The target was the cyanobacterial FdxN element excision controlling factor protein.

Target sequence: MDKLNLYRELIQKLLTARAKLRSKSDPVESQTIFDTTKDHYQLVHVGWKDSSTRIYGCVLHIDIKDGKIWVQHDGTEDAIADQLVSEGVPKQDIVIAYHAPHVRQYTEFAVG

Starting binder sequence: SIAARIRVLEEELAALRRALREAKEKMERENGEYGTAEQRRRIVSLRQQVQLVKLIIRALRRRQ

Predicted complex (target, then binder):
């Protein structure tokens, strides 16, 4: 299996697992949205916390772009970039894209 | 010096961690797990700043 197909499978596995962490009794859903053709992968929260409080937002947004994993948004406590590294993805194949481009050079992750 | 840069970043990290803790406590007290959209955005922003500073410190420590 080539590198990019391994990354596609890993991303889908990790986001699916993150979606299952929420209790079935939680009124807010965790939904995965995967486009494996264009390599866009999202986890979103959607629902009503109570009778008057709307919850809707992206929790994780990951792209595969230019041969690397781009973490476009991460609103979780347990950073997905660290989890990708623990699963064997080289740091230089991961762009933490919500860091401004000019500061990426000061970490061990890829600039782009 | 690398050591001096790390000390400054460690002070920044401590301040960010205090701000994050306070924001999470305020949100939990007022609105529970989800909070308002504004509270959630602030917590995510603080968490991402903490992460960046931690990663920079880690990279600098490996150069020592």
């Amino acid at each position: 299996m080539d590198k990019l197909n391994l990354y596609r499978e890993l991303i889908q596995k990790l986001l699916t697992a993150r979606a299952k962490l929420r209790s079935k009794s939680d009124p807010v859903e965790s939904q995965t949205i995967f486009d494996t053709t264009k390599d866009h992968y999202q986890l979103v929260h959607v629902g009503w916390k109570d009778s008057s409080t709307r919850i809707y937002g992206c929790v994780l947004h990951i792209d595969i772009k230019d041969g690397k994993i781009w973490v476009q948004h991460d609103g979780t406590e347990d950073a997905i970039a660290d989890q990708l590294v623990s699963e064997g993805v080289p740091k230089q194949d991961i762009v933490i894209a919500y860091h401004a481009p000019h500061v990426r050079q000061y970490t061990e992750f890829a600039v782009g | 010096s690398i050591a001096a840069r790390i000390r400054v970043l460690e002070e920044e990290l401590a301040a960010l961690r205090r701000a994050l803790r306070e924001a999470k406590e305020k949100m939990e007290r007022e609105n529970g797990e989800y909070g308002t959209a504004e509270q959630r955005r602030r917590i995510v922003s603080l968490r991402q700043q903490v992460q960046l500073v931690k990663l920079i410190i880690r990279a600098l420590r490996r150069r020592q």

All structures and binding effects described here were computed rather than measured.

## Mutant 1

Judged against the starting binder, R47F+L55D conferred greatly diminished predicted binding. In binder helix 2, Arg47 had formed a salt bridge with target Glu77, and Leu55 had rested against target Thr107 and Phe109. The mutant could not be placed reliably, leaving the cause unresolved. The start remained the parent.

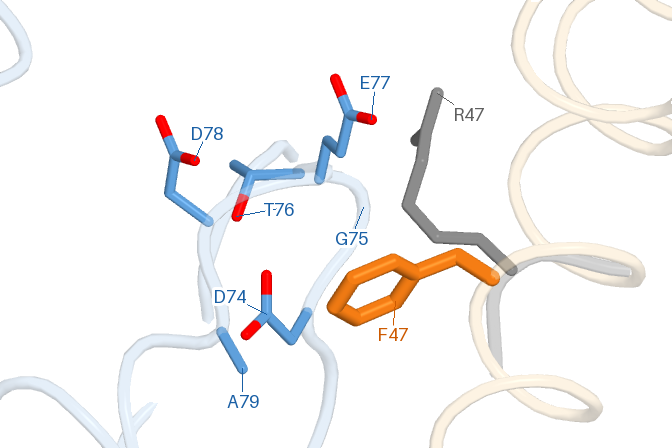
R47F near target Gly75, Thr76 and Glu77, with the old side chain gray, the new one orange and target residues blue. The close-ups each come from a single predicted structure, whose polar contacts are dashed; the text follows the consensus of the predictions, so the two can differ.

## Mutant 2

Once E33Y+R62Y was introduced, the binder was predicted to bind far more loosely. The binder's loop residue Glu33 had paired with target Arg22, and its Arg62 with target Glu108. Uncharged tyrosines could preserve neither salt bridge, a possible explanation, although no dependable pose emerged. The parent stayed.

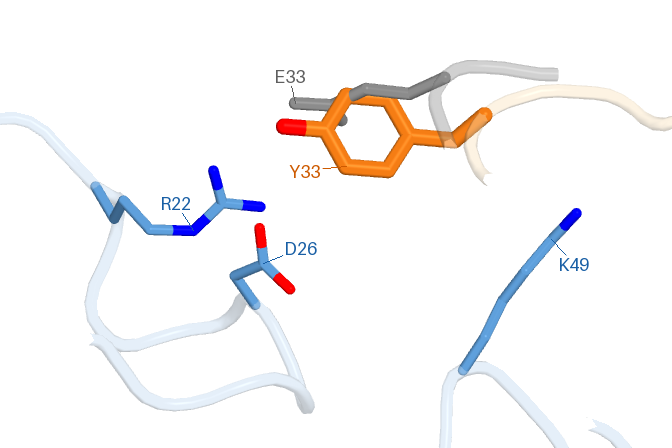
E33Y near target Arg22 and Asp26, overlaid on the parent's pose.

## Mutant 3

With R47F+Q51H, predicted affinity rose sharply. Binder Phe47 lay against target Thr76 and Glu77, giving up arginine's salt bridge and its hydrogen bond to the target's Gly75 backbone. Binder Gln51 had bonded to target Tyr98, whereas His51 met target Ala79 and hydrogen-bonded to Asp82. Flat rings may have suited this loop, though neither replacement could be credited alone. This mutant became the parent.

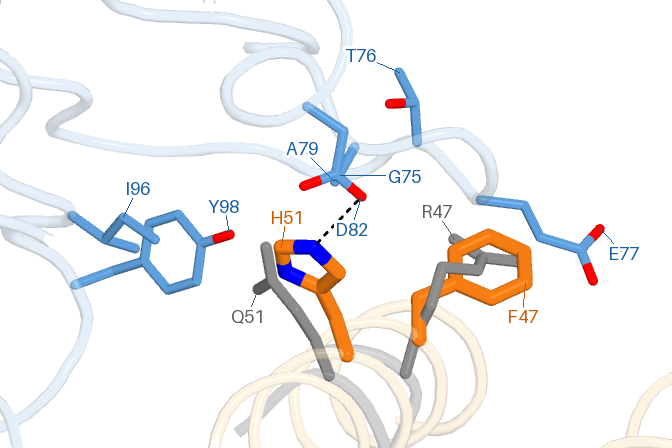
Q51H and R47F among target Thr76, Glu77, Ala79, Asp82 and Tyr98.

## Mutant 4

Versus the new parent, V44N+Q48V was predicted to be much the weaker binder, and was dropped. In binder helix 2, Val44 had touched target Gly75, while Gln48 had hydrogen-bonded to the target's Asp74 backbone. A valine side chain cannot make that bond, but the mutant's placement was too uncertain to confirm a cause.

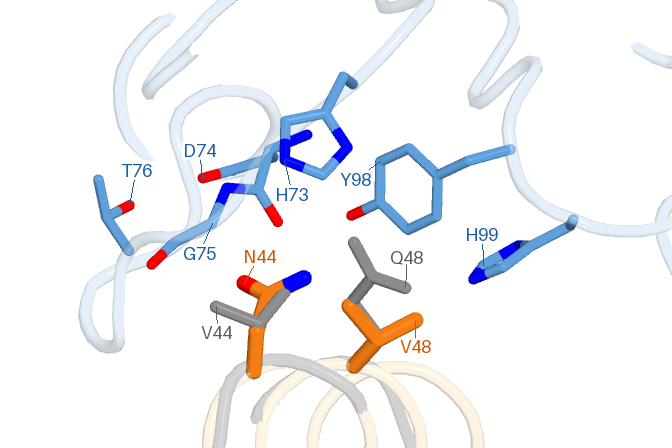
Q48V and V44N near target Asp74, Gly75 and Tyr98, overlaid on the parent's pose.

## Mutant 5

The predicted effect of F47R+A59Y on binding was a large reduction. Binder Arg47 regained its bonds to target Gly75 and Glu77, and bulky Tyr59 leaned on target Tyr106, which alanine had only grazed. However, binder Arg58 lost a salt bridge with target Asp82. Restoring arginine's polar contacts was apparently not enough, and the parent was kept.

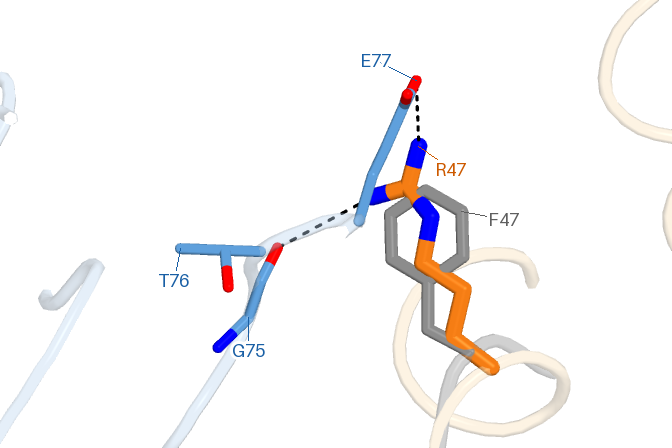
F47R beside target Gly75, Thr76 and Glu77.

## Mutant 6

The model suggested that Y34W+F47Q hindered recognition of the target. In the binder's loop, Trp34 kept much of tyrosine's packing and reached target His45, but lacked the hydrogen bonds to target Arg22 and Asp26. Binder Gln47 touched target Glu77 but not Thr76, and the bridge from binder Arg58 to target Asp82 disappeared. Any of these losses might have mattered. The parent stood.

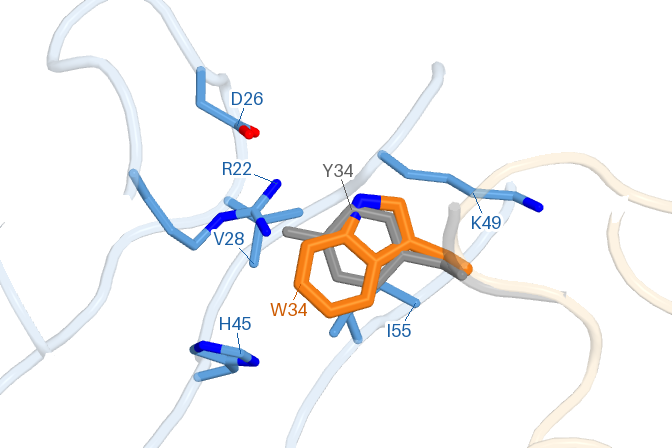
Y34W among target Arg22, Asp26, Val28, His45, Lys49 and Ile55.

## Mutant 7

Judged against the parent, F47V+Q48M conferred much poorer predicted binding and was discarded. The smaller binder Val47 lost contact with target Thr76. Binder Met48 lay along target His73, Asp74 and Tyr98 without glutamine's backbone hydrogen bond. Added nonpolar contact seemingly could not offset these losses, even with binder His51 now bonding to target Tyr98.

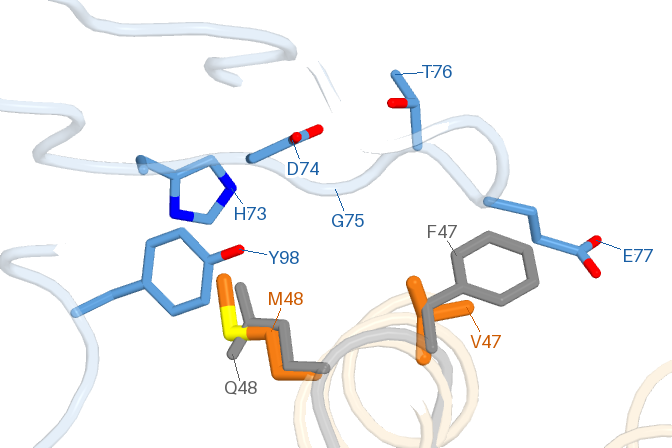
Q48M and F47V near target His73, Asp74, Thr76, Glu77 and Tyr98.

## Mutant 8

With F47Y+L52G in place, the binder was expected to bind more loosely. Binder Tyr47 kept the ring's contacts and added target Gly75, but Gly52 scarcely reached target His99, where leucine had rested. Glycine also tends to destabilize helices, making it the likelier cause. New hydrogen bonds from binder Gln48 and His51 did not compensate, and the parent remained.

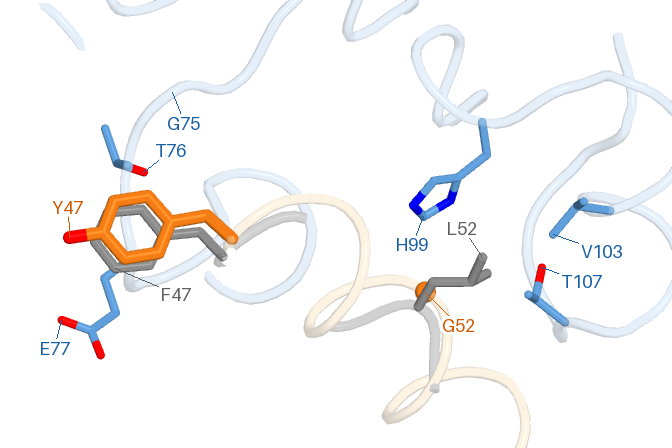
F47Y and L52G near target Gly75, Thr76, Glu77 and His99.

## Mutant 9

When the binder was modified through K24S+F47M, its predicted affinity fell steeply. Lys24, in binder helix 1, had formed a salt bridge with target Glu77, which short, neutral serine could not replace. Binder Met47 still touched target Thr76 and Glu77, so the lost charge pair was a plausible cause, though losing the ring may have contributed. The parent was unchanged.

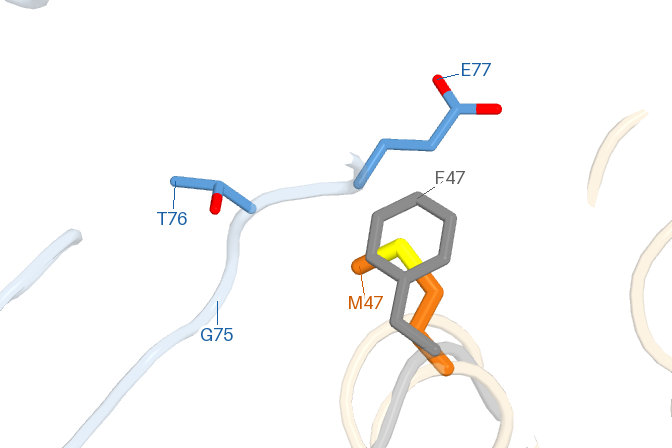
F47M beside target Gly75, Thr76 and Glu77.

## Mutant 10

Versus the parent, E33W+H51Y was predicted to be about as good a binder. Binder Trp33 removed a negative charge near target Asp26 but made little contact. Binder Tyr51, like histidine, met target Ala79 and hydrogen-bonded to Asp82, and it also reached Ala81. Another polar ring thus seemed acceptable here, but the replacements were not carried forward.

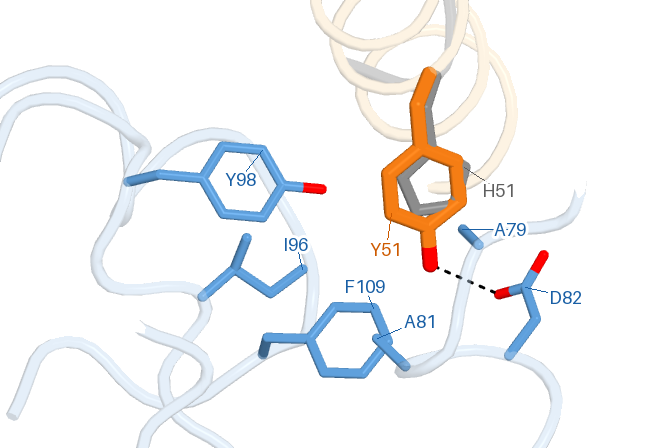
H51Y near target Ala79, Ala81 and Asp82.

## Mutant 11

The computed effect of N31S+L55D on binding was an improvement, and this mutant became the parent. Ser31, in binder helix 1, preserved a backbone hydrogen bond to target Lys49. Binder Asp55 still met target Thr107 and Phe109, despite bringing negative charge near Asp82. Binder His51 left target Asp82 and bonded instead to Tyr98 and the backbone of Thr76 and Glu77.

That rearrangement may explain the gain. Mutant 1 had also carried Phe47 and Asp55, but without His51 or Ser31, suggesting that the value of a replacement depended on the residues around it.

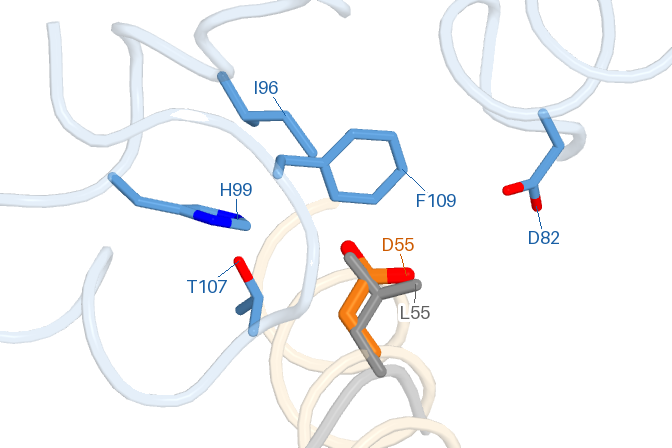
L55D among target Asp82, Thr107 and Phe109.

## Mutant 12

Modelling suggested that K24T+G35R impaired recognition of the target relative to this new parent, which was retained. Binder Thr24 lost the salt bridge to target Glu77, and Arg35 found no lasting partner. Hydrogen bonds from binder Ser31 to target Lys49 and from binder Tyr34 to target Asp26 also vanished, perhaps because replacing a flexible glycine reshaped the binder's loop.

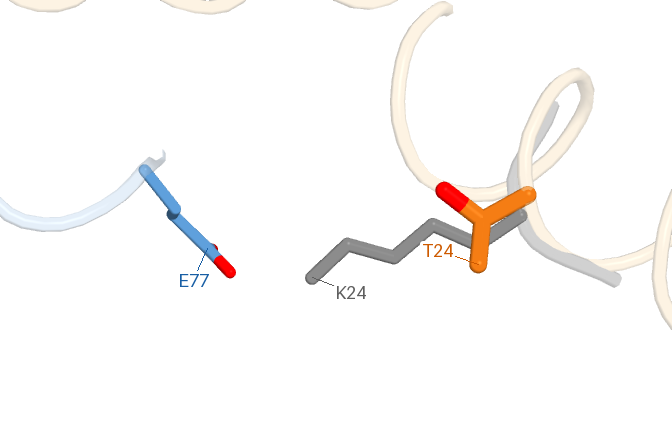
K24T beside target Glu77.

## Mutant 13

Judged against the parent, K26R+F47Y conferred no appreciable change in predicted binding and was not adopted. Neither lysine nor arginine at binder position 26, in helix 1, engaged the target consistently. Binder Tyr47 covered target Gly75, Thr76 and Glu77 just as phenylalanine did. This apparent tolerance pointed again to Gly52 as the liability in mutant 8.

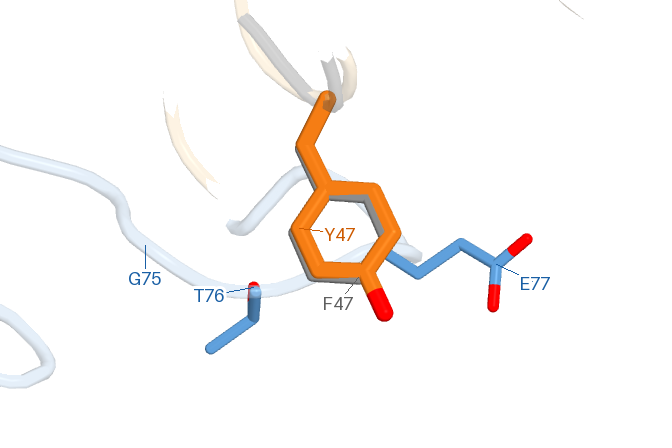
F47Y against target Gly75, Thr76 and Glu77.

## Mutant 14

Once V44Q+F47H was made, the binder's predicted hold on the target loosened. Binder Gln44 touched target Gly75 as valine had. Binder His47 hydrogen-bonded to the target backbone at Gly75 and Glu77 but no longer packed against Gly75. The contacts did not clearly explain the decline, though extra hydrogen bonds may not have repaid the cost of burying polar groups. The parent stayed.

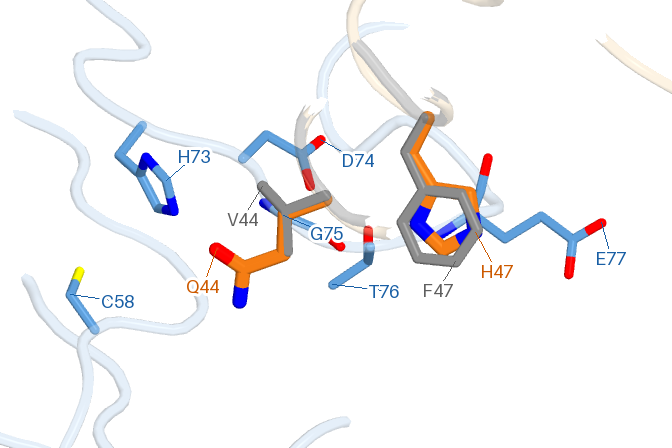
F47H and V44Q near target Gly75, Thr76 and Glu77.

## Mutant 15

With H51Q+A59H, computed affinity fell sharply, and the mutant was set aside. Binder His51 had linked the target's Thr76 and Glu77 backbone with Tyr98, while small Ala59 had sat against target Thr107. Disrupted bonding or crowding could have been responsible, but no trustworthy pose was available to tell.

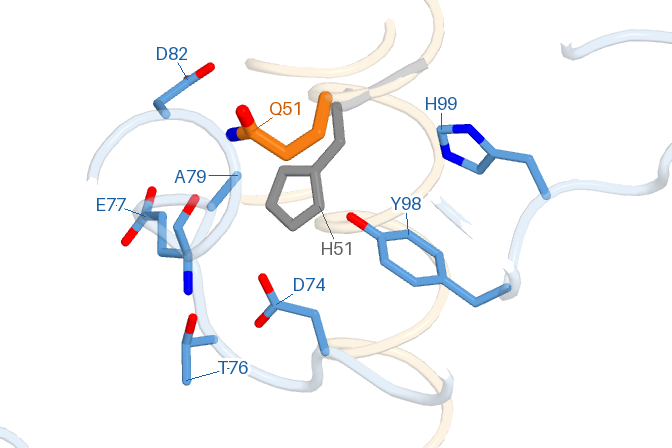
H51Q near target Thr76, Glu77, Ala79 and Tyr98, overlaid on the parent's pose.

## Mutant 16

Versus the parent, L20D+E33D was predicted to be a far weaker binder, with no well-defined placement. Binder Leu20 had only brushed target Glu77, and binder Glu33 had lain near target Asp26. Aspartates beside these acidic residues might have been repelled, and Asp20 might have destabilized helix 1. The parent was kept.

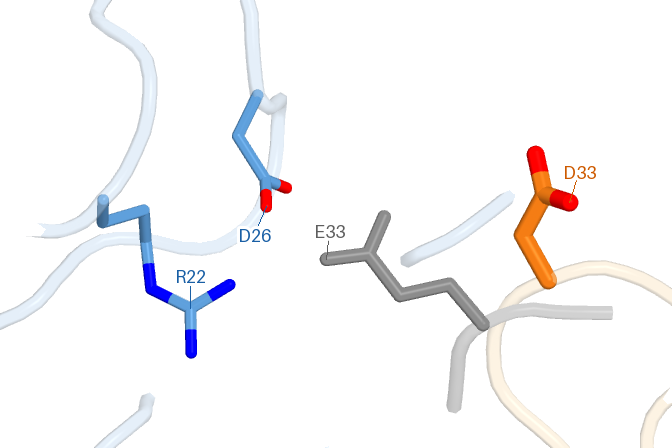
E33D near target Arg22 and Asp26, overlaid on the parent's pose.

## Mutant 17

The predicted effect of F47R+H51Q, which restored both starting residues, was a large reduction in binding. Binder Arg47 bonded to the target's Gly75 backbone without recovering its salt bridge to Glu77. Binder Gln51 hardly reached target Ala79 and Tyr98, losing histidine's hydrogen bonds, and binder Arg58 parted from target Asp82. The result supported the two rings as a pair, and the parent stood.

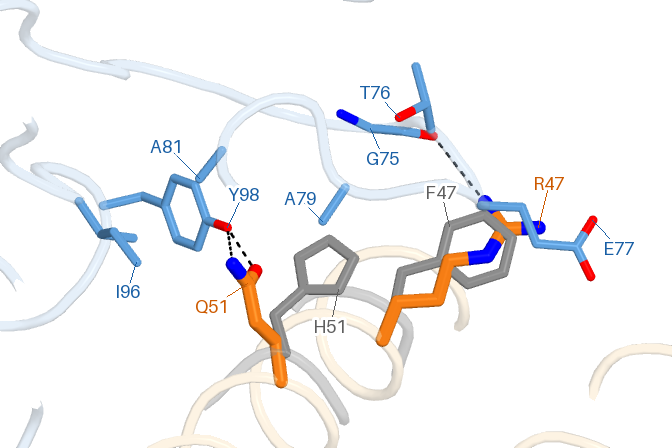
F47R and H51Q near target Gly75, Glu77, Ala79 and Tyr98.

## Mutant 18

The model suggested that Q48M+D55Y severely hindered recognition of the target, and it yielded no credible arrangement of the complex. Binder Met48 could not supply glutamine's hydrogen bond to the target's Asp74 backbone, and Tyr55 may have been too large for the space beside target Thr107 and Phe109. The parent remained.

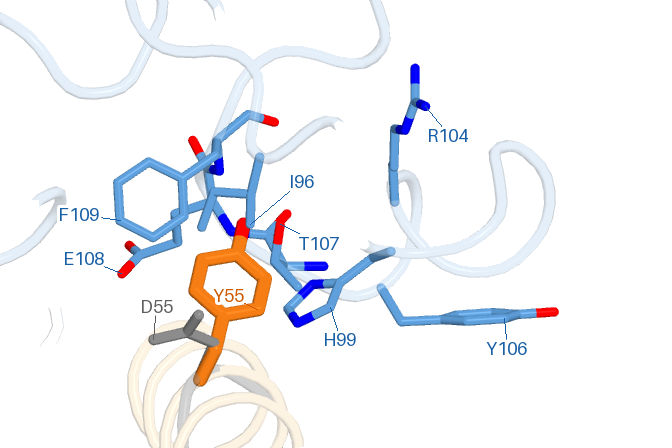
D55Y near target Thr107 and Phe109, overlaid on the parent's pose.

## What the target favored

The best design was mutant 11, carrying N31S+R47F+Q51H+L55D. It had a confidently modelled interface and far better predicted binding than the start.

Final binder sequence: SIAARIRVLEEELAALRRALREAKEKMERESGEYGTAEQRRRIVSLFQQVHLVKDIIRALRRRQ

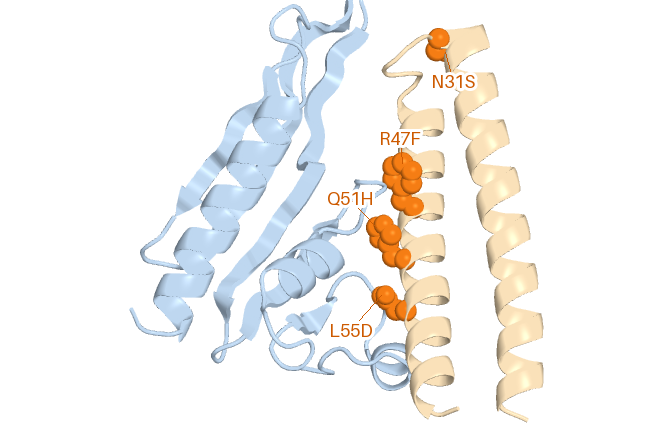
The final complex, with the target pale blue, the binder pale orange and side chains differing from the start as orange spheres.

Because replacements came in pairs, preferences at single positions remained inferences. Binder helix 2 carried most of the interface. The predictions favored phenylalanine or tyrosine at 47, over the target loop from Gly75 to Glu77, and a hydrogen-bonding ring at 51, with histidine in the best design. They favored Gln48 for the target's Asp74 backbone, Val44 against target Gly75 and Leu52 against target His99 and Val103. Aspartate suited binder position 55 in the company of His51 and Ser31.

Around this core, the favored design kept salt bridges from binder Lys24, Arg58 and Arg62 to target Glu77, Asp82 and Glu108, respectively. The hydroxyl-bearing ring of binder Tyr34 bonded to target Arg22 and Asp26.

The predictions disfavored mutants that removed Lys24 or Gln48, put glycine at 52, placed bulky rings at 55 or 59, added acid at 20, or exchanged the ring at 47 for histidine or a nonaromatic side chain.